# A nanobody against an exposed phenylalanine

An exposed phenylalanine, on a strand with polar loops on either side, is the most distinctive feature of this site. The target is a chromosome organization and biogenesis-related protein from the yeast Trichosporon asahii var. asahii, and the sequence may be one domain of it. The binder is a nanobody. Structures and outcomes alike were computed, not measured: each verdict is a prediction drawn from a modelled interface.

Target sequence: MADPSSSGSGPRQLPVNLFTRSDSYAIPQSTYFIPADWRRFQLSELINKVLGHGGDSGVAPVPFDFVVEGEVLRGSLENWVKRHRGDDEETAISIEYMQSVMPPTEAGRWEQEDWVSGISLQRKG

Starting binder: QVQLQESGGGLVQAGGSLRLSCAASGSTSSIKIMGWYRQAPGKEREFVATISSGGSTLYADSVKGRFTISRDNAKNTVYLQMNSLKPEDTAVYYCAVTLSSVWNVNGDPDYWGQGTQVTVSS

Predicted structure:
Amino acid sequence: MADPSSSGSGPRQLPVNLFTRSDSYAIPQSTYFIPADWRRFQLSELINKVLGHGGDSGVAPVPFDFVVEGEVLRGSLENWVKRHRGDDEETAISIEYMQSVMPPTEAGRWEQEDWVSGISLQRKG
Amino acid sequence: QVQLQESGGGLVQAGGSLRLSCAASGSTSSIKIMGWYRQAPGKEREFVATISSGGSTLYADSVKGRFTISRDNAKNTVYLQMNSLKPEDTAVYYCAVTLSSVWNVNGDPDYWGQGTQVTVSS
Repeated sequence: MADPSSSGSGPRQLPVNLFTRSDSYAIPQSTYFIPADWRRFQLSELINKVLGHGGDSGVAPVPFDFVVEGEVLRGSLENWVKRHRGDDEETAISIEYMQSVMPPTEAGRWEQEDWVSGISLQRKG
Repeated sequence: QVQLQESGGGLVQAGGSLRLSCAASGSTSSIKIMGWYRQAPGKEREFVATISSGGSTLYADSVKGRFTISRDNAKNTVYLQMNSLKPEDTAVYYCAVTLSSVWNVNGDPDYWGQGTQVTVSS
């Protein structure tokens, strides 16, 4: 039947181009439509899936970080779009990915910092 | 299953316009992304334009500014308005859909139409 989520206010996908400077993690050049609410985790899952990592492959998923047109992705893609593209930009978003490089003692802390930052924000709200 | 029915192709002189339509039927509630591809004689099929259910669009560089994709989600129909047509636009145009929230535009969509011929004469 009719799909009311099909309007301009419904669920949204964004066109993105994913590239890397690492030959070992390069994926075939293409444009992907992906959900706008994706963050670093979902983007990493996509890259690993295209590389064939995880599941039955015997190759562990690689953690990736993302730079969206020169800015490190900290939140969701739609948050980035809201800050940079306004309401009418339809050009594919260029996203560089790279293996996460974390200080050895900070690897778990990056994940906990997200929790701590959220807790601090809740106290202020 | 999804069935796709294209229409609107034909012969047109350079500089003219055509509007293609593609109506989807069957199990259409899962359609996420609809699009158009084309294949000229002796060439590989190439991406032309896509539109998501939320209205996000993407165009090939060769058609940007001349072609407009639009979508009526209530009718499960996608349109391609083609203006300022050139002989290089001559091709069979295919409607395509995917049921996935992630689509690789160079990958295989879930369903293809049978194609409609567009011929642009000089």

The phenylalanine is target Phe33. In the starting model, binder Ile33 (CDR1) and Thr50 and Leu58 (CDR2) rested against it. In CDR3, binder Trp103 paired with it backbone to backbone, and Val105 did the same with target Thr31. Polar contacts to target Gln13, Ser30 and Glu90 surrounded this core. The starting design was the first reference.

## 1. Leu58Ile and Ser101Thr

Binder Leu58, in CDR2, lay against target Thr31 and Phe33. Ser101, in CDR3, only grazed target Gln13, Phe33, Ile34 and Pro35. Both changes kept the general character of the side chain.

As long as Leu58Ile and Ser101Thr were included, the binder was predicted to underperform the reference, which stayed in place. Ile58 added a contact with target Pro15, and binder Val102 reached target Leu46, while Val105 lost Phe33. These contacts do not explain the drop.

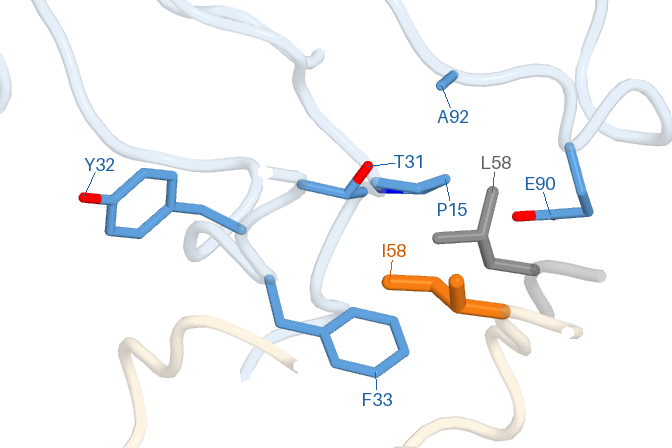
Close-up of Leu58Ile by target Pro15, Thr31 and Phe33, with the old side chain in gray, the new one in orange and target residues in blue. Throughout, dashed lines are the polar contacts of just the one model drawn; some don't hold up in repeat predictions, and the text doesn't count them.

## 2. Ser101Pro and Asn106Gln

Ser101 was the same lightly touching CDR3 residue. Nearby, binder Asn106 held target Ser30 through both its backbone and its side chain.

The way I see it, Ser101Pro with Asn106Gln was a predicted loss for binding, and the reference stayed. Gln106 kept the backbone hydrogen bond but not the side-chain one. Pro101 still made only light contacts, now including target Trp38. Which change did the harm cannot be told from this pair.

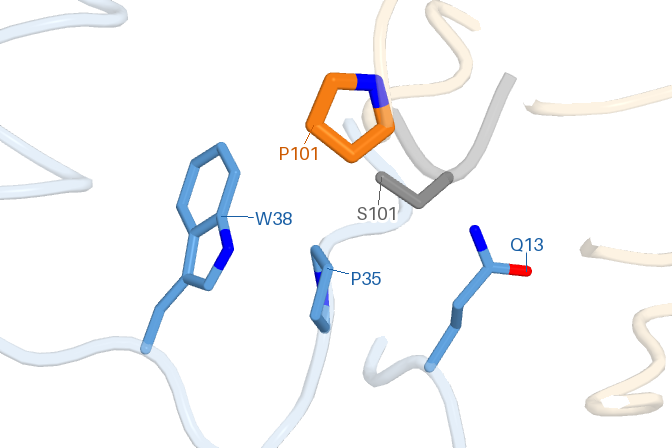
Close-up of Ser101Pro near target Gln13, Pro35 and Trp38.

## 3. Trp103Leu and Asn104Leu

Binder Trp103 met target Phe33 through its backbone. Its neighbour Asn104 hydrogen-bonded to target Ser30 and Tyr32 and also lay against Tyr32. Both became leucine.

Predicted affinity for the Trp103Leu, Asn104Leu variant went down sharply, and the reference stayed. The model gave no reliable placement, so there are no new contacts to read. One likely factor is that leucine at 104 cannot make the side-chain hydrogen bonds asparagine made.

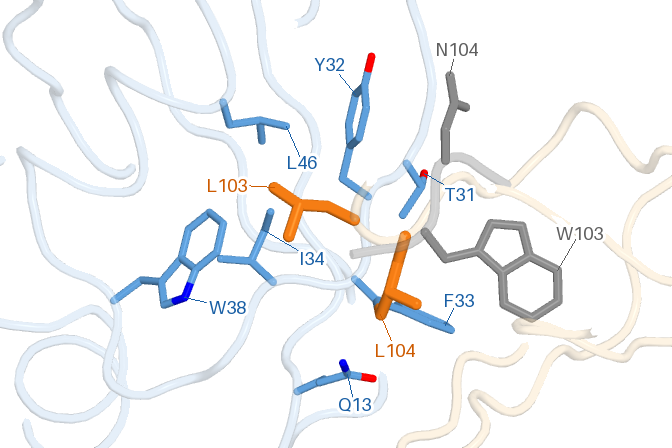
Close-up of Trp103Leu and Asn104Leu around target Tyr32 and Phe33.

## 4. Asn106His

This change stood alone. It replaced the CDR3 asparagine that bound target Ser30 with a larger, aromatic side chain that is still polar.

Note: Asn106His was expected to leave the complex with the target about unchanged, so the reference stayed. His106 lost its Ser30 bonds and rested on target Gln29. Binder Leu58 moved from Thr31 to Ala92, and Asn104 lost its bond to Ser30. The site apparently tolerated this rearrangement, so losing the Asn106 side-chain bond need not be costly in itself.

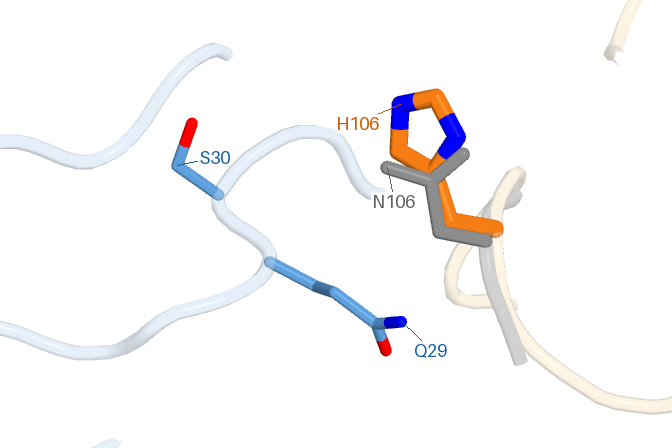
Close-up of Asn106His beside target Gln29 and Ser30.

## 5. Val102Asn

Binder Val102, in CDR3, lay against target Trp38. Asparagine is similar in size but polar.

Note on Val102Asn: predicted binding went down by a large margin, and the reference stayed. No dependable pose came back. The likely reason is polarity, since asparagine is a poor substitute for a greasy side chain against tryptophan.

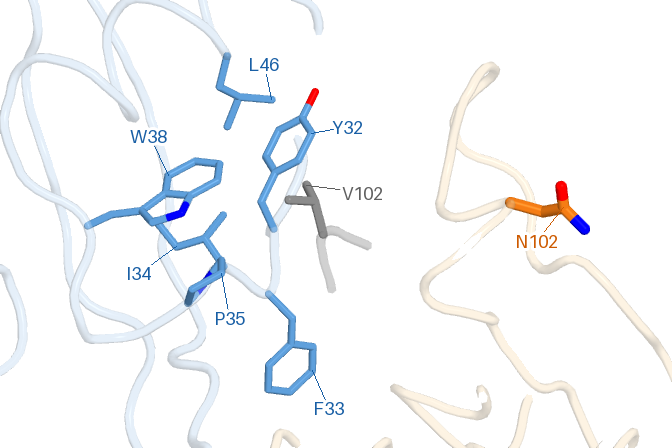
Close-up of Val102Asn, laid onto the earlier design's pose, near target Trp38 and Leu46.

## 6. Ser29His and Ser101Arg

Binder Ser29, in CDR1, had no steady contact with the target. Ser101 made its usual light contacts. The second change brought a long, positively charged side chain to the edge of the site.

As long as Ser29His and Ser101Arg were included, the binder was predicted to track the reference closely, and the reference stayed. Arg101 formed a salt bridge with target Asp37 and touched Pro11 and Pro35, but the whole pose shifted. Asn104 moved from Ser30 to Gln29, Asn106 lost its side-chain bond to Ser30, and Leu58 swapped Thr31 for Ala92. The new charge pairing was probably offset by these losses.

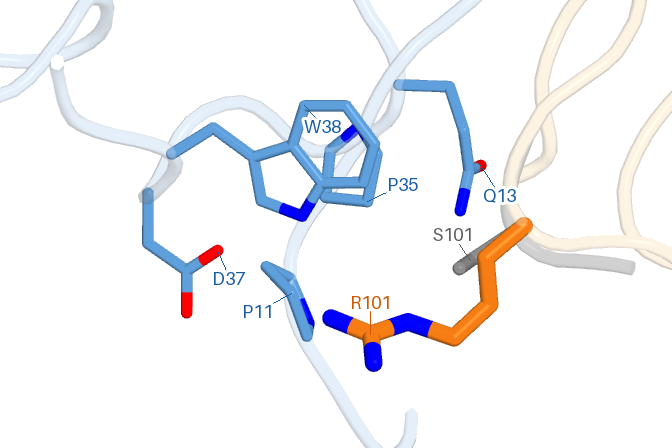
Close-up of Ser101Arg near target Asp37, Pro11 and Pro35.

## 7. Ile33Val

Binder Ile33, in CDR1, rested on target Phe33. Valine is slightly smaller and equally nonpolar.

The way I see it, Ile33Val was about a non-event for predicted binding, and the reference stayed. Val33 no longer held a steady contact with Phe33. Neighbouring binder residues probably covered the ring well enough to absorb the loss.

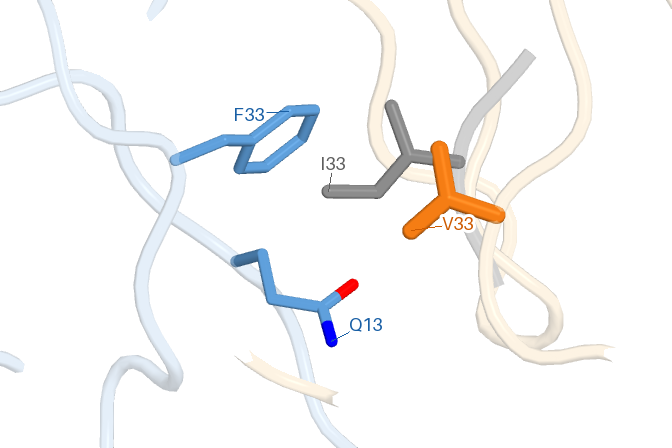
Close-up of Ile33Val beside target Phe33 and Gln13.

## 8. Ser52Thr and Ser101Asn

Binder Ser52, in CDR2, touched target Gln13, and Ser101 grazed the same region. Both changes made the side chain larger and kept it polar.

Predicted affinity for the Ser52Thr, Ser101Asn variant stayed about the same, so the reference did too. Thr52 touched both Gln13 and Phe33, Asn101 hydrogen-bonded to Gln13, and Trp103 settled on Phe33. The extra contacts brought no predicted benefit, and the model does not show why.

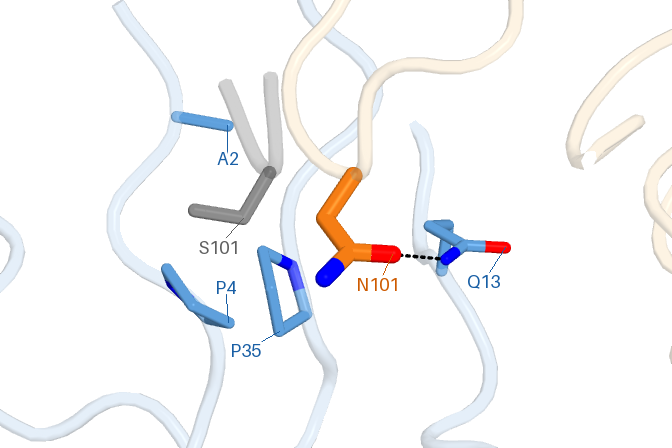
Close-up of Ser101Asn near target Gln13 and Pro35.

## 9. Ser53Asp and Thr57Ile

Both positions are in CDR2. Binder Ser53 brushed target Ser7, Pro11 and Gln13, while Thr57 hydrogen-bonded to target Glu90. One change added a negative charge, and the other removed a polar group.

Note: Ser53Asp with Thr57Ile was expected to leave the complex with the target about unchanged, and neither was carried forward. Asp53 kept only a faint touch on Gln13. Ile57 lost the bond and made slight contacts around Glu90. That bond may therefore matter little, though the paired change leaves room for doubt.

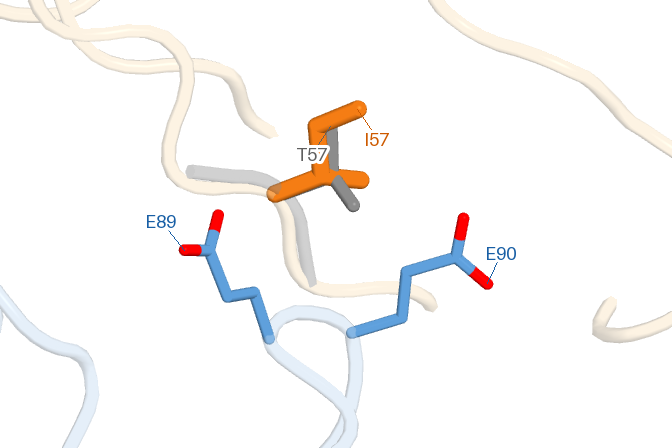
Close-up of Thr57Ile near target Glu89 and Glu90, with the old binder laid onto the new pose.

## 10. Thr50Arg and Val102Leu

Binder Thr50, in CDR2, rested on target Phe33, and Val102 on target Trp38. The first change introduced bulk and positive charge, while the second stayed nonpolar but was larger.

Note on Thr50Arg with Val102Leu: predicted binding went down by a large margin, and the reference stayed. No trustworthy arrangement emerged. A large charged group next to Phe33 is a plausible cause, but the extra size at 102 could also have contributed.

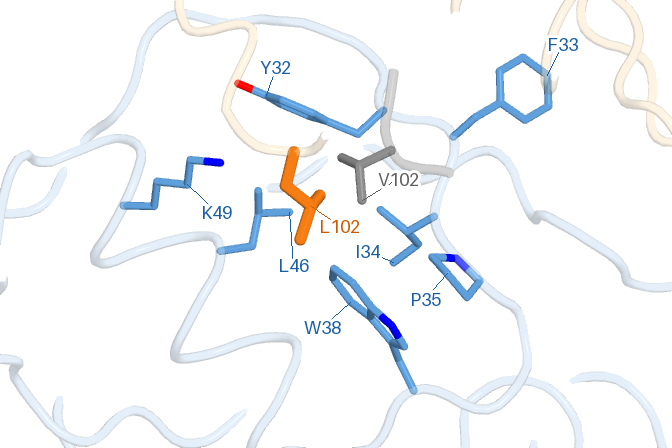
Close-up of Val102Leu, laid onto the earlier design's pose, near target Trp38 and Leu46.

## 11. Ile33Thr and Gly54Ala

Binder Ile33 was again the residue on target Phe33, this time replaced by a partly polar one. Gly54, in CDR2, passed lightly over target residues 7 to 13, and alanine adds a small side chain there.

As long as Ile33Thr and Gly54Ala were included, the binder was predicted to fall far short of the reference, which stayed. The interface could not be modelled reliably. Ile33Val had been tolerated, so threonine's polarity is one suspect. The added bulk at 54 is another.

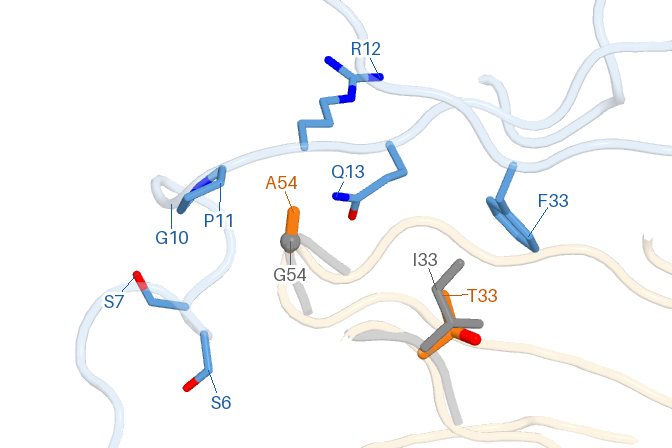
Close-up of Ile33Thr and Gly54Ala, laid onto the earlier design's pose, near target Phe33, Pro11 and Gln13.

## 12. Ser52Lys and Asn104Arg

Binder Ser52 touched target Gln13, and Asn104 bonded to target Ser30 and Tyr32. Both changes brought in long, positively charged side chains.

The way I see it, Ser52Lys with Asn104Arg was a heavy predicted loss for binding, and the reference stayed. Again the model settled on no firm pose. Added size and charge probably suited this close-fitting surface badly, but the pair does not show at which position.

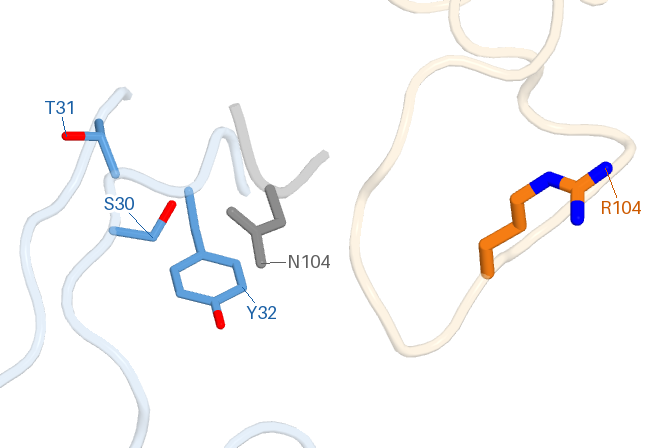
Close-up of Asn104Arg, laid onto the earlier design's pose, near target Ser30 and Tyr32.

## 13. Ser52Thr and Asn104Arg

Asn104Arg returned, now beside the milder Ser52Thr. The old residues had the same contacts as before, with target Gln13 for Ser52 and with Ser30 and Tyr32 for Asn104.

Predicted affinity for the Ser52Thr, Asn104Arg variant went down sharply, and the reference stayed. No reliable contacts could be read. Ser52Thr had been harmless alongside Ser101Asn, so suspicion falls on Arg104, whose size and charge differ most from asparagine's.

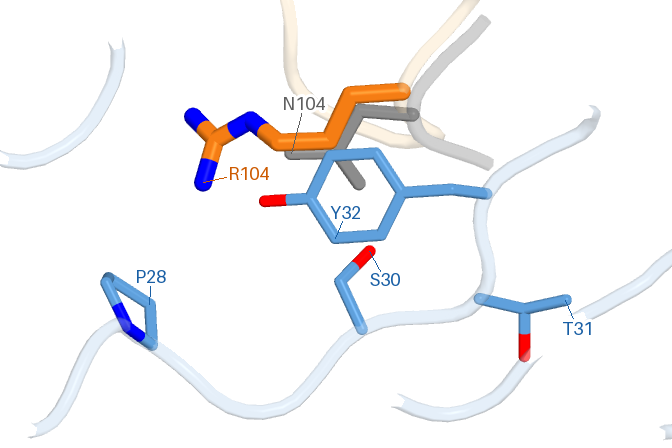
Close-up of Asn104Arg near target Ser30, Thr31 and Tyr32.

## 14. Ser29Asp and Ser101Asn

Binder Ser29 still had no steady target contact, and Ser101 still only skimmed Gln13, Phe33, Ile34 and Pro35. One change added a negative charge in CDR1, and the other a larger polar group in CDR3.

Note: Ser29Asp with Ser101Asn was expected to strengthen the complex with the target, and both changes entered the new reference. Asn101 rested on target Pro35, and binder Ser56 gained contact with Phe33, while Val105 lost it. Asp29 touched nothing steadily. The contacts do not divide the credit.

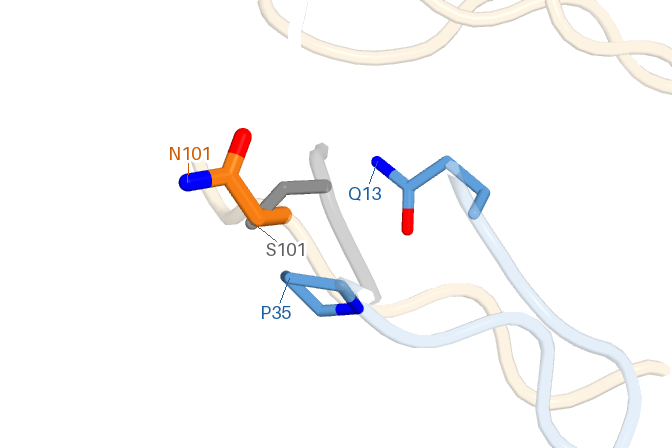
Close-up of Ser101Asn near target Pro35 and Gln13.

## 15. Trp103Ile

In the new reference, binder Trp103 still met target Phe33 through backbone hydrogen bonding. This single change replaced a large aromatic side chain with a smaller nonpolar one.

Note on Trp103Ile: predicted binding went up, and Ile103 joined the reference. The backbone pairing survived, and the isoleucine side chain now lay on Phe33. Asn106 lost its hydrogen bonds to the backbone of Gln29 and, through its own backbone, to Ser30. Better nonpolar contact with Phe33 probably outweighed that.

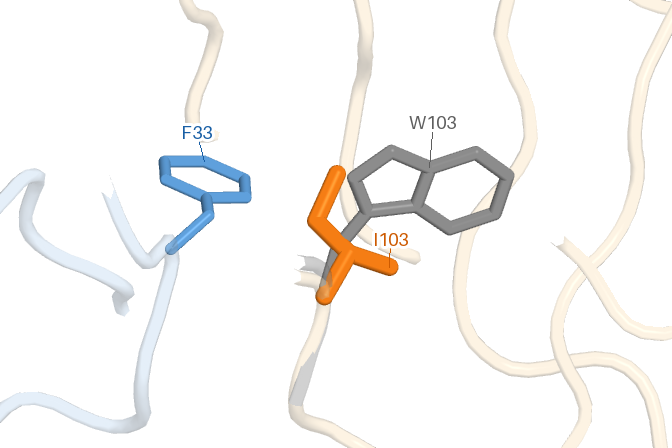
Close-up of Trp103Ile against target Phe33.

## 16. Ile103Leu and Asn104Asp

Binder Ile103 now touched target Phe33 through both backbone and side chain. Asn104 bonded to target Ser30 and Tyr32 and lay on Tyr32. The first change kept size and character, while the second swapped a neutral polar group for a negative one of similar size.

As long as Ile103Leu and Asn104Asp were included, the binder was predicted to outbind the reference, so both were kept. Leu103 held the backbone pairing but not the side-chain contact. Asp104 kept Ser30 and its place against Tyr32, without the Tyr32 hydrogen bond. Binder Ile33 and Ser52 now rested on Phe33, which may have helped. The two changes cannot be credited separately.

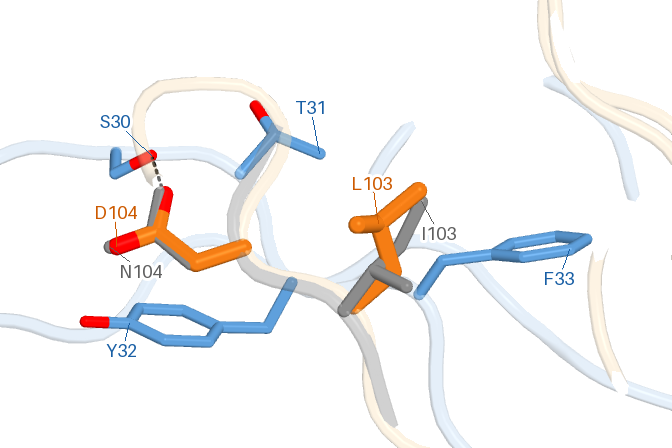
Close-up of Ile103Leu and Asn104Asp near target Ser30, Tyr32 and Phe33.

## The best design and what this target wants

The last reference was the best overall, and its predicted improvement over the start was large. It carried Ser29Asp, Ser101Asn, Trp103Leu and Asn104Asp.

Final binder: QVQLQESGGGLVQAGGSLRLSCAASGSTDSIKIMGWYRQAPGKEREFVATISSGGSTLYADSVKGRFTISRDNAKNTVYLQMNSLKPEDTAVYYCAVTLSNVLDVNGDPDYWGQGTQVTVSS

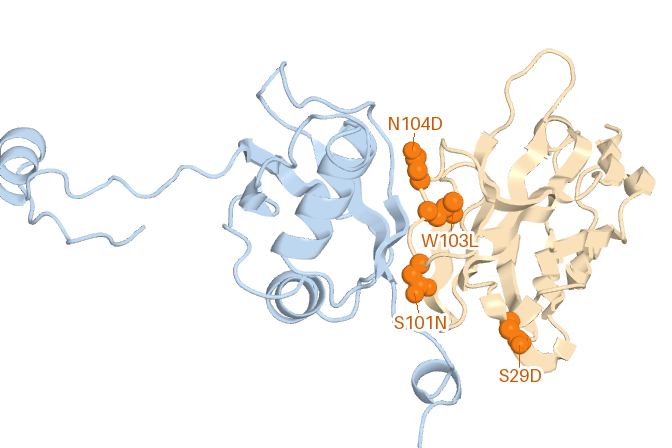
The whole final complex, with the target in pale blue, the binder in pale orange and the side chains that differ from the start as orange spheres.

The predictions favor a nonpolar cover over target Phe33. Binder position 33 suits isoleucine or valine, and threonine there is doubtful. Position 50 should probably stay small and uncharged. Position 103 favors a medium-sized nonpolar residue over tryptophan, with its backbone pairing to Phe33 kept. Leucine failed there only alongside Asn104Leu.

Position 102 wants valine against target Trp38. Asparagine was clearly unfavorable, and leucine is suspect. Position 104 wants a compact polar residue that reaches target Ser30, either asparagine or aspartate. Arginine and leucine are best avoided, though both were tried only in pairs.

The rim is more forgiving. Position 106 accepted histidine, and the hydrogen bond from position 57 to Glu90 looked expendable. At position 101, asparagine was neutral in one pair and part of a gain in another, while proline and threonine appeared only in losing pairs. More contacts did not always mean a better prediction, and only binding experiments can show whether any of these designs truly binds.